Designing a minibinder against a DUF6438 domain-containing protein

The target, from Gallaecimonas pentaromativorans: MKNVFLALAALSLGACASSPAKFEHIELARTACYGFCPVYQLNVEGDGTVTFKGERFVGSTDGNAKLDKKALGELQKAFDKADFLTLNNQYRSQKDGCTAVRTDAPSIIIRYRTAEKDKTVRYYTGCQFDGQQRLQDLATAIDTLTQSSQWVKDPKR

The starting binder, a helical protein of 85 residues: SRRAELFLRMLRHYKRNYEGGERAYRRAMRLARSDEPVDEDEVREVFEEMFEMAKRGGQPLDDNNKEMYFRNFLEEFRAAKKALQ

This is the structural model for those sequences.
Amino acid sequence: MKNVFLALAALSLGACASSPAKFEHIELARTACYGFCPVYQLNVEGDGTVTFKGERFVGSTDGNAKLDKKALGELQKAFDKADFLTLNNQYRSQKDGCTAVRTDAPSIIIRYRTAEKDKTVRYYTGCQFDGQQRLQDLATAIDTLTQSSQWVKDPKR
Amino acid sequence: SRRAELFLRMLRHYKRNYEGGERAYRRAMRLARSDEPVDEDEVREVFEEMFEMAKRGGQPLDDNNKEMYFRNFLEEFRAAKKALQ
Repeated sequence: MKNVFLALAALSLGACASSPAKFEHIELARTACYGFCPVYQLNVEGDGTVTFKGERFVGSTDGNAKLDKKALGELQKAFDKADFLTLNNQYRSQKDGCTAVRTDAPSIIIRYRTAEKDKTVRYYTGCQFDGQQRLQDLATAIDTLTQSSQWVKDPKR
Repeated sequence: SRRAELFLRMLRHYKRNYEGGERAYRRAMRLARSDEPVDEDEVREVFEEMFEMAKRGGQPLDDNNKEMYFRNFLEEFRAAKKALQ
């Protein structure tokens, strides 16, 4: 009669099932160009923790925020809409399907990690390819939903 | 440093690719090689020219953020000046 108390501990684990997102971690990075391109990285955790690291032509070098469940759900929907897991891992040159390549452009780098998948897509924005709008829209969605403009832009004094 | 290198590459890119870019390059290099303290107004003049070149070249730069762009440009200029000593 010593094992009756172990069954009650298992009932407290159900709270983890309330997360609106499959991802455990995402990243957005925007890299340098030979001009006034902002350079930064955003990290978003499945619990809604946001970290920002700015390097060039940004208003802030560091930032922290927390997304609510609604924003996390919209962020997951943005990855689903992009059909992210079907993209190639790299778009840089003609061998990657680029129909035109210009020089001196920044890259967009997006990482998406779940319990089952860990995928990074590296998009050199000088590459023109069928599907580039999926990556550009996804990057815009990440910036919008994290409100990264509070760090990237100069907040009004 | 990485900041100094990126700044110098930007100056060379403007020299090669923008009308007025060679003049901006020469002014920036003269200021960076000087042993005088940094004159922020002279650096701002170079920045203003390059910012306008970029806008004419079709870059989607936001005038509401111009002062932030200048502060970053000035920090990189200071790094380049230090590296050229």

The site consists mostly of target loops, including Ala32 to Pro38, Phe57 to Gly59, Asp104 and the stretch around Lys153, with Glu55 and Arg56 on a strand. The binder meets it with helices 1, 3 and 4 and a loop. Nothing here has been tested at the bench: structures and outcomes alike are computed.

Each candidate is built from the current lead, the best design so far, and compared with it. Replacements come in pairs, so their separate effects are uncertain.

Candidate 1. Problem: Binder Phe51 in helix 3 grazes target Phe36, and Asn64 in helix 4 has no lasting contact. What do Phe51Trp and Asn64Asp do? Solution: The pair is predicted to be helpful and becomes the current lead. Trp51 packs against Phe36, while Asp64 brushes target Arg157. The larger ring probably covers Phe36 better, and the acid may suit its positive surroundings.

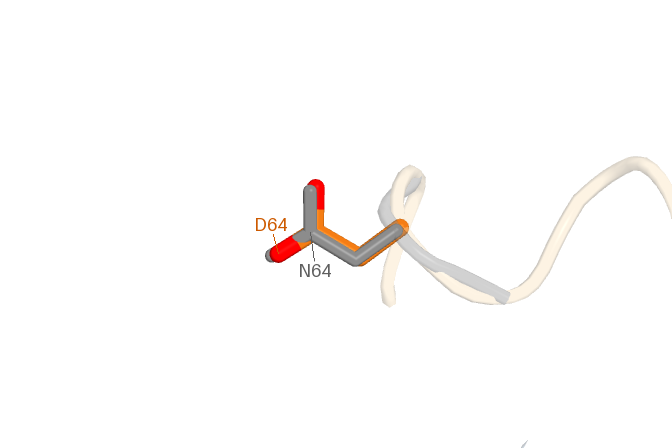
Asn64Asp, with no target residue near enough to draw; close-ups show old side chains in gray, new ones in orange and target residues in blue. Here and below, any dashes link polar atoms that lie close in one sampled model; the text goes by what most predictions agree on, which may be fewer bonds.

Candidate 2. Problem: Binder Phe7 in helix 1 skims target Arg56, while Glu76 in helix 4 rests against that arginine and forms a salt bridge with it. How do Phe7Tyr and Glu76Gly fare? Solution: This candidate underperforms in silico. Tyr7 remains marginal and Gly76 makes no steady contact. Binder Met10 gains target Phe36, but Phe73 loses it. Glycine probably costs both the Arg56 interaction and some helix stability.

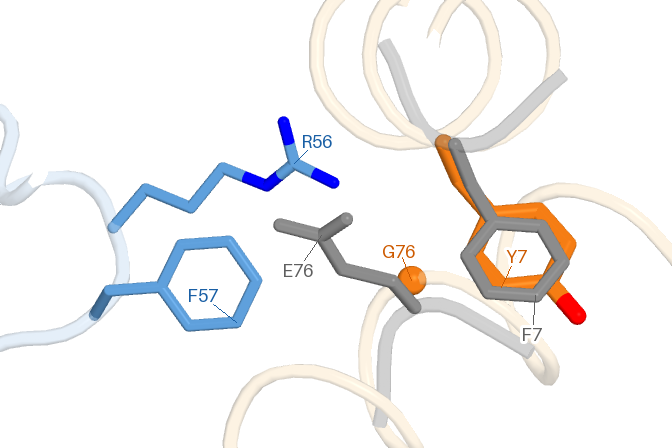
Glu76Gly and Phe7Tyr, with target Arg56 and Phe57.

Candidate 3. Problem: Binder Met50 lies against target Phe36, and Glu76 pairs with target Arg56. What follows from Met50Leu and Glu76Gln? Solution: The replacements are predicted to be harmless, and the lead stays. Leu50 still meets Phe36, while Gln76 hydrogen-bonds to Arg56 and packs against it and target Phe57. A neutral polar partner apparently can stand in for the salt bridge.

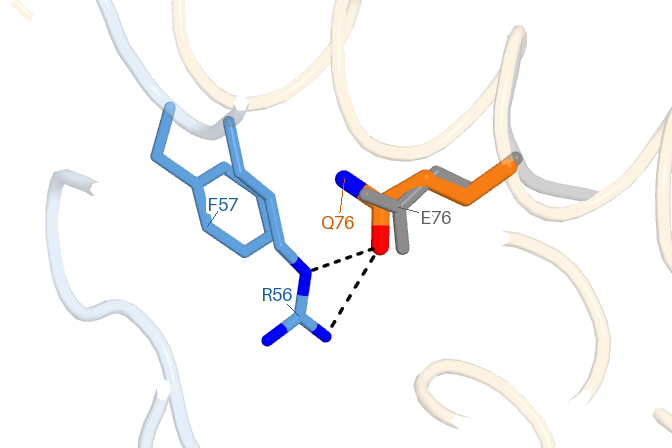
Glu76Gln beside target Arg56 and Phe57.

Candidate 4. Problem: Binder Leu6 rests on target Arg56. Asn65 lies against target Lys153 and hydrogen-bonds to the Asp154 backbone. What about Leu6Glu with Asn65Thr? Solution: The result is expected to be a much weaker binder. Both new residues make only glancing contact, the Asp154 bond disappears and the binder shifts, losing its Met10 contact with target Tyr34 and its Asn72 bond to target Phe57. Glutamate may be too polar for this packing role, and branched threonine may miss the backbone.

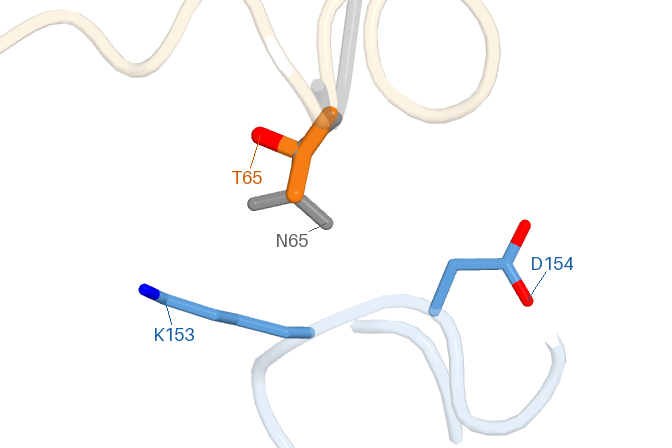
Asn65Thr with target Lys153 and Asp154.

Candidate 5. Problem: Binder Met10 covers target Tyr34 and Gly35, and Glu76 faces target Arg56. What happens with Met10Arg and Glu76Lys? Solution: Together they are predicted to be highly damaging. No reliable binding arrangement emerges, so there are no contacts to read. Plausibly, arginine brings charge into a nonpolar patch while lysine repels Arg56.

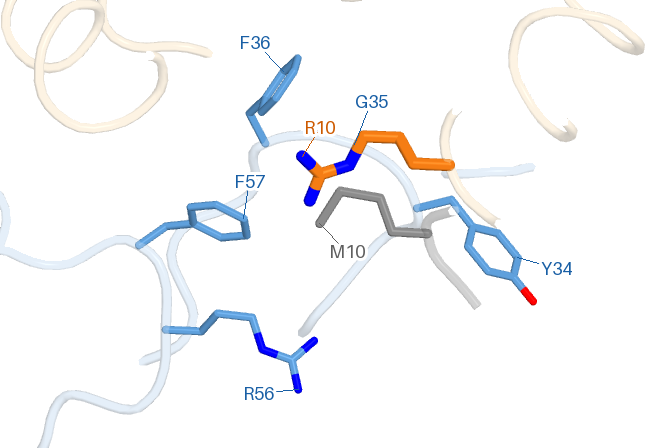
Met10Arg with target Tyr34, Gly35, Phe36, Arg56 and Phe57.

Candidate 6. Problem: Binder Asn65 touches target Lys153 and the Asp154 backbone, while Asn72 lies against target Phe57 and bonds to its backbone. How do Asn65Asp and Asn72Gln compare? Solution: This candidate outperforms in silico and becomes the current lead, retaining Trp51 and Asp64. Asp65 keeps the old contacts and adds a salt bridge to Lys153. Gln72 bonds to the backbones of both Phe57 and Val58. Added charge and longer reach could each contribute.

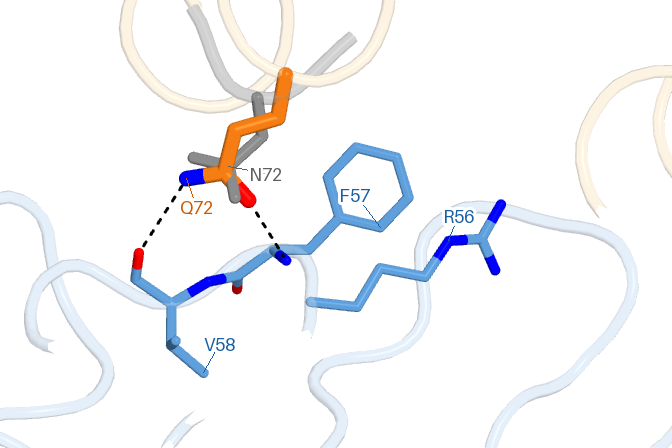
Asn72Gln with target Arg56, Phe57 and Val58.

Candidate 7. Problem: Binder Asp65 engages target Lys153 and Asp154, and Gln72 holds the target backbone at Phe57 and Val58. What comes of Asp65His and Gln72Leu? Solution: The pair is predicted to be harmful. Both residues still pack against the target, but their hydrogen bonds and the salt bridge are gone, and binder Met68 loses Val58. Packing alone seems a poor substitute for these polar links.

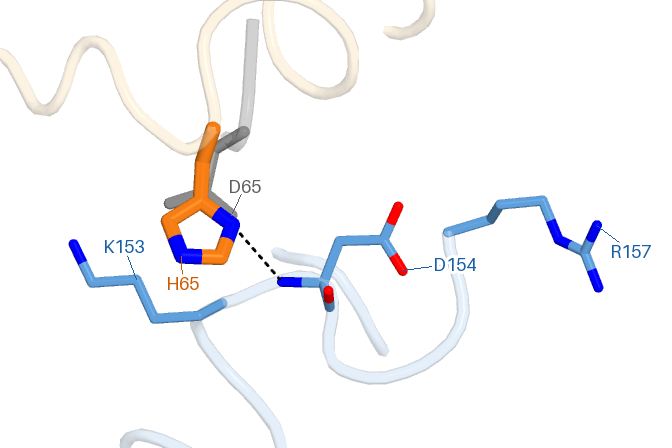
Asp65His with target Lys153, Asp154 and Arg157.

Candidate 8. Problem: Binder Leu61, in a loop, touches target Phe36, and Met68 in helix 4 contacts target Val58, Lys153 and Asp154. What do Leu61Val and Met68Phe bring? Solution: A weaker binder is expected. Val61 keeps Phe36, and Phe68 adds target Phe57 and Gly59. However, binder Asp65 loses its Lys153 packing and Asp154 bond, so the rigid ring may gain contacts at a neighbor's expense.

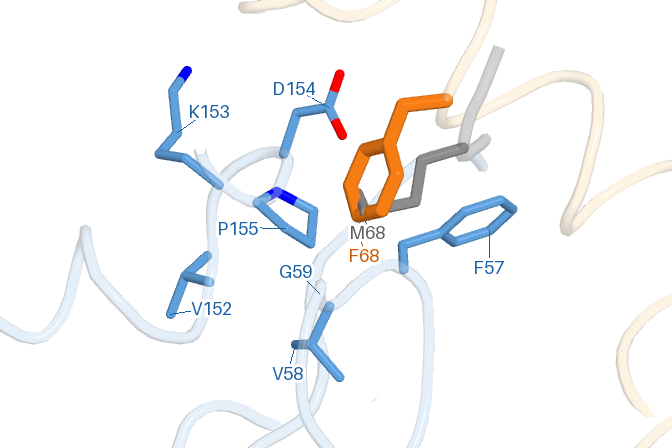
Met68Phe among target Phe57 to Gly59 and Val152 to Pro155.

Candidate 9. Problem: Binder Ala54 in helix 3 lightly touches target Phe36, and Glu76 pairs with target Arg56. What is the effect of Ala54Ile and Glu76Pro? Solution: They are predicted to be severely damaging. The complex cannot be modelled with confidence. Proline probably disrupts helix 4 as well as removing the Arg56 partner, and branched isoleucine may fit poorly.

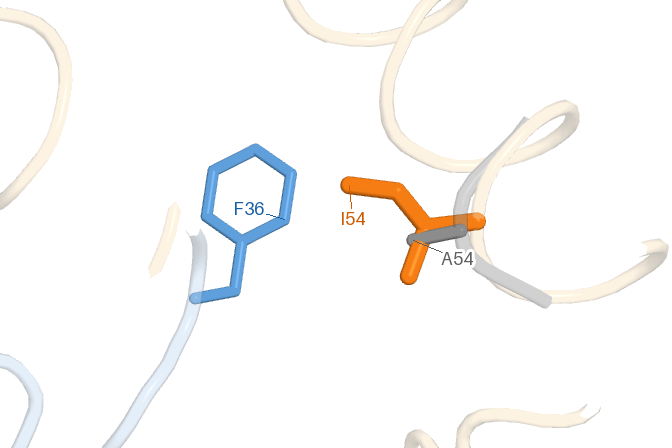
Ala54Ile near target Phe36, with the variant laid onto the earlier design's pose.

Candidate 10. Problem: Binder Arg2 forms a salt bridge with target Glu55, as Asp65 does with target Lys153. How do Arg2Val and Asp65Lys perform? Solution: The candidate underperforms badly in silico. Val2 has no steady contact. Lys65 bonds to the Lys153 backbone, but binder Asp62 and Asp65's former charge pairings with that lysine are both gone. Lost attraction at both ends of the interface, perhaps with repulsion between the lysines, is the likely cause.

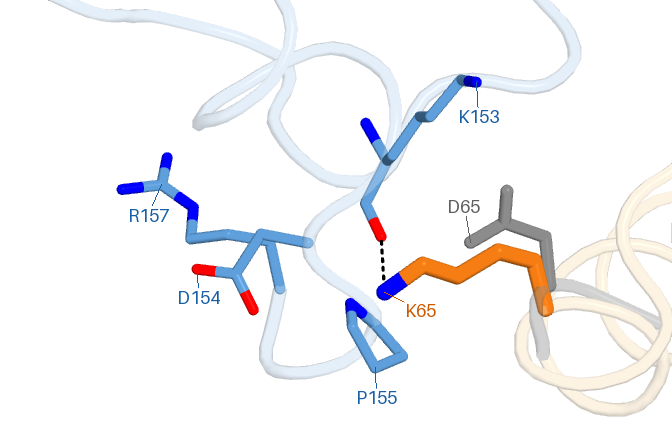
Asp65Lys with target Lys153, Asp154, Pro155 and Arg157.

Candidate 11. Problem: Binder Met10 sits against target Tyr34 and Gly35, and Trp51 against target Phe36. What about Met10Ile and Trp51Ile? Solution: This is expected to be a far weaker binder. Ile10 keeps only Tyr34, and although Ile51 reaches Phe36, binder Leu61 no longer does. Shorter, branched side chains probably enclose this loop less well.

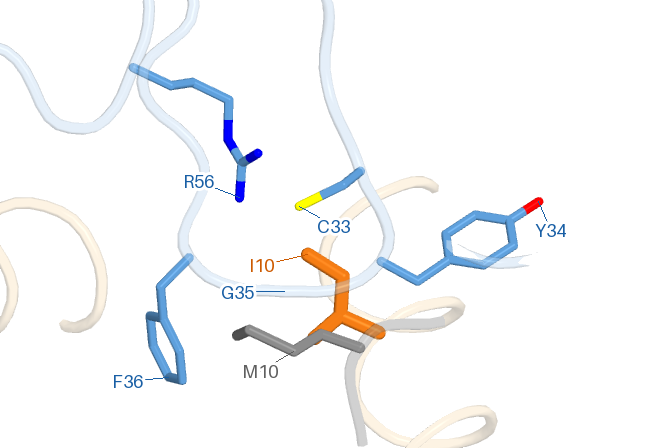
Met10Ile with target Cys33 to Phe36 and Arg56.

Candidate 12. Problem: Binder Ala54 grazes target Phe36, and Tyr69 in helix 4 packs against target Phe36 and Phe57. What do Ala54Lys and Tyr69Phe do? Solution: The prediction is that they are harmful. Lys54 now lies against Phe36 and Phe69 keeps both partners, so the contacts do not explain the decline. A charge beside the ring or the missing hydroxyl might matter.

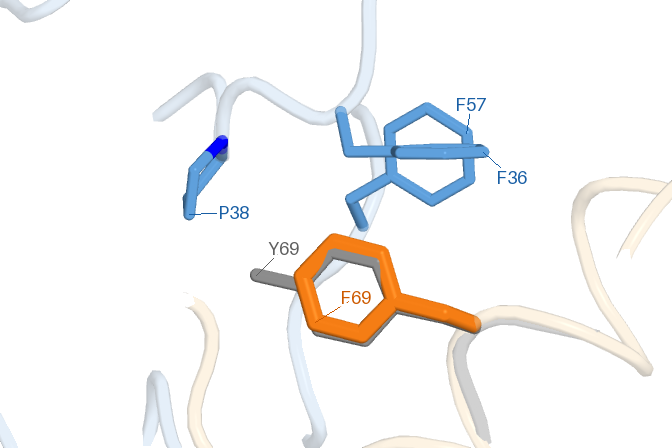
Tyr69Phe with target Phe36, Pro38 and Phe57.

Candidate 13. Problem: Binder Met50 contacts target Phe36, and Asp64 rests on target Arg157. What follows from Met50Ile and Asp64Lys? Solution: Both are predicted to be tolerated, leaving the lead in place. Each keeps its partner. Binder Asp62 and Asp65 lose their salt bridges to target Lys153, but Asp62 finds Arg157 and Met10 reaches target Phe57, which may compensate.

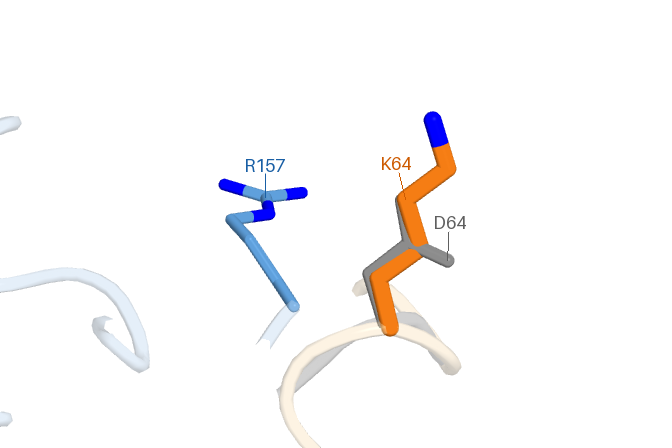
Asp64Lys beside target Arg157.

Candidate 14. Problem: Binder His13 in helix 1 touches target Tyr34 and Asp104, hydrogen-bonding to the latter, while Asp64 meets target Arg157. How do His13Phe and Asp64Ser fare? Solution: The candidate matches the lead in silico without replacing it. Phe13 preserves the packing without the bond, and Ser64 only skims target Lys153, Asp154 and Lys156. Neither that bond nor an acid at 64 appears essential.

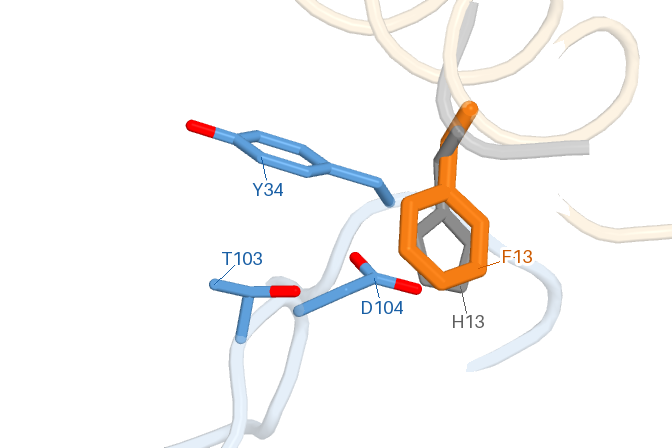
His13Phe with target Tyr34, Thr103 and Asp104.

Candidate 15. Problem: Binder Arg33 in helix 2 and Lys82 in helix 4 make no lasting target contact. What happens with Arg33Leu and Lys82Glu? Solution: They are predicted to be harmless, and the lead is unchanged. Neither new residue engages the target, which probably explains the indifference.

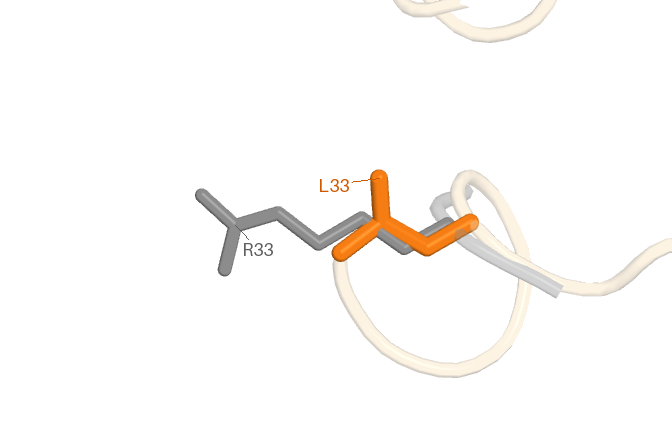
Arg33Leu, with no target residue near enough to draw.

Candidate 16. Problem: Binder Leu6 contacts target Ala32, Tyr34 and Arg56, while Arg9 packs against Tyr34 and hydrogen-bonds to it. What comes of Leu6Phe and Arg9Ile? Solution: Binding is expected to be about as strong, so the lead stands. Phe6 keeps Ala32 and Arg56, and Ile9 keeps Tyr34 without the bond. Nonpolar coverage seems sufficient here.

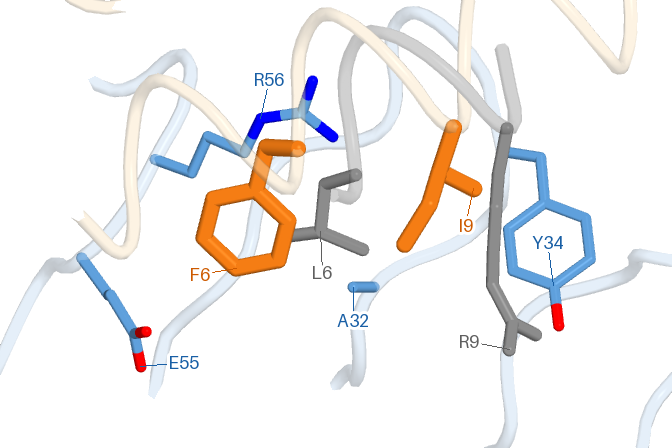
Leu6Phe and Arg9Ile with target Ala32, Tyr34, Glu55 and Arg56.

Candidate 17. Problem: Binder Phe47 in helix 3 and Tyr69 both meet target Phe36, and Tyr69 also touches target Phe57. What do Phe47Asn and Tyr69Ile bring? Solution: The pair is predicted to be very harmful. No trustworthy placement of the binder is found. Removing these rings probably dismantles the pocket for Phe36 and may loosen the binder's core.

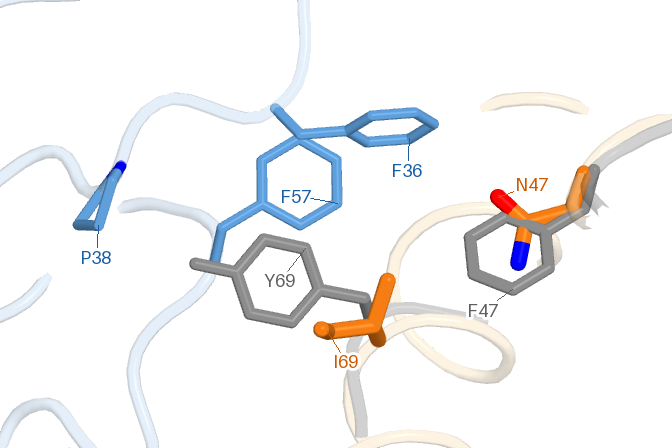
Tyr69Ile and Phe47Asn with target Phe36, Pro38 and Phe57, the variant laid onto the earlier design's pose.

Candidate 18. Problem: Binder Tyr14 in helix 1 brushes target Tyr34, Gly35 and Phe36, and Glu76 pairs with target Arg56. What about Tyr14Glu and Glu76Phe? Solution: In silico, the candidate underperforms by a wide margin. Glu14 makes no steady contact, and binder Met10 loses Tyr34. Phe76 packs against Arg56 and Phe57 but offers no polar partner. Losing that pairing, or Tyr14's support beside the loop, could be responsible.

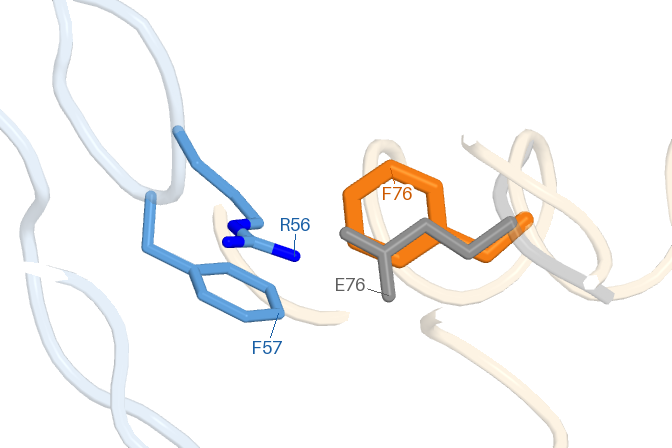
Glu76Phe with target Arg56 and Phe57.

The best design overall is candidate 6, carrying Phe51Trp, Asn64Asp, Asn65Asp and Asn72Gln. It far outperforms the start in silico, with a confidently predicted interface.

Its sequence: SRRAELFLRMLRHYKRNYEGGERAYRRAMRLARSDEPVDEDEVREVFEEMWEMAKRGGQPLDDDDKEMYFRQFLEEFRAAKKALQ

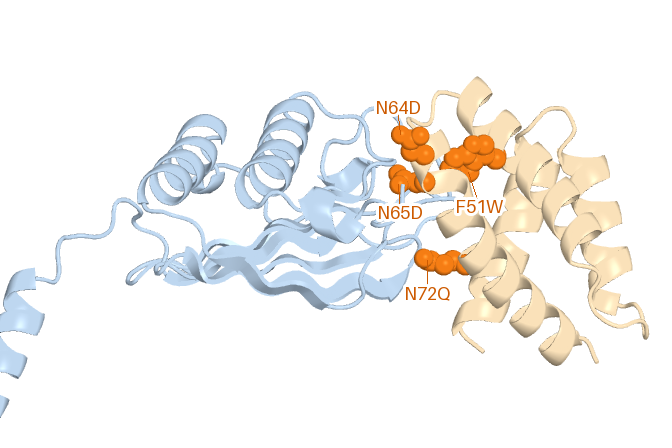
The final complex, with the target in pale blue, the binder in pale orange and side chains that differ from the start as orange spheres.

What does this target want? The predictions favor a nonpolar, aromatic pocket around target Phe36, built from binder Phe47, Met50, Trp51, Leu61, Tyr69 and Phe73, with flexible Met10 over target Tyr34 and Gly35. Around it, they favor well-placed polar partners: binder Arg2 for target Glu55, Asp65 for Lys153 and the Asp154 backbone, Gln72 for the Phe57 and Val58 backbone, and glutamate or glutamine at 76 for Arg56.

Binder positions 6, 9, 13 and 50 appear to accept other nonpolar side chains, while 33, 64 and 82 tolerate changes of charge. With the caution that every replacement came with a partner, the predictions argue against shrinking the pocket's aromatic residues, placing lysine at 65 or 76, putting glycine or proline at 76, enlarging Ala54 or Met68, and trading the backbone hydrogen bonds for packing alone.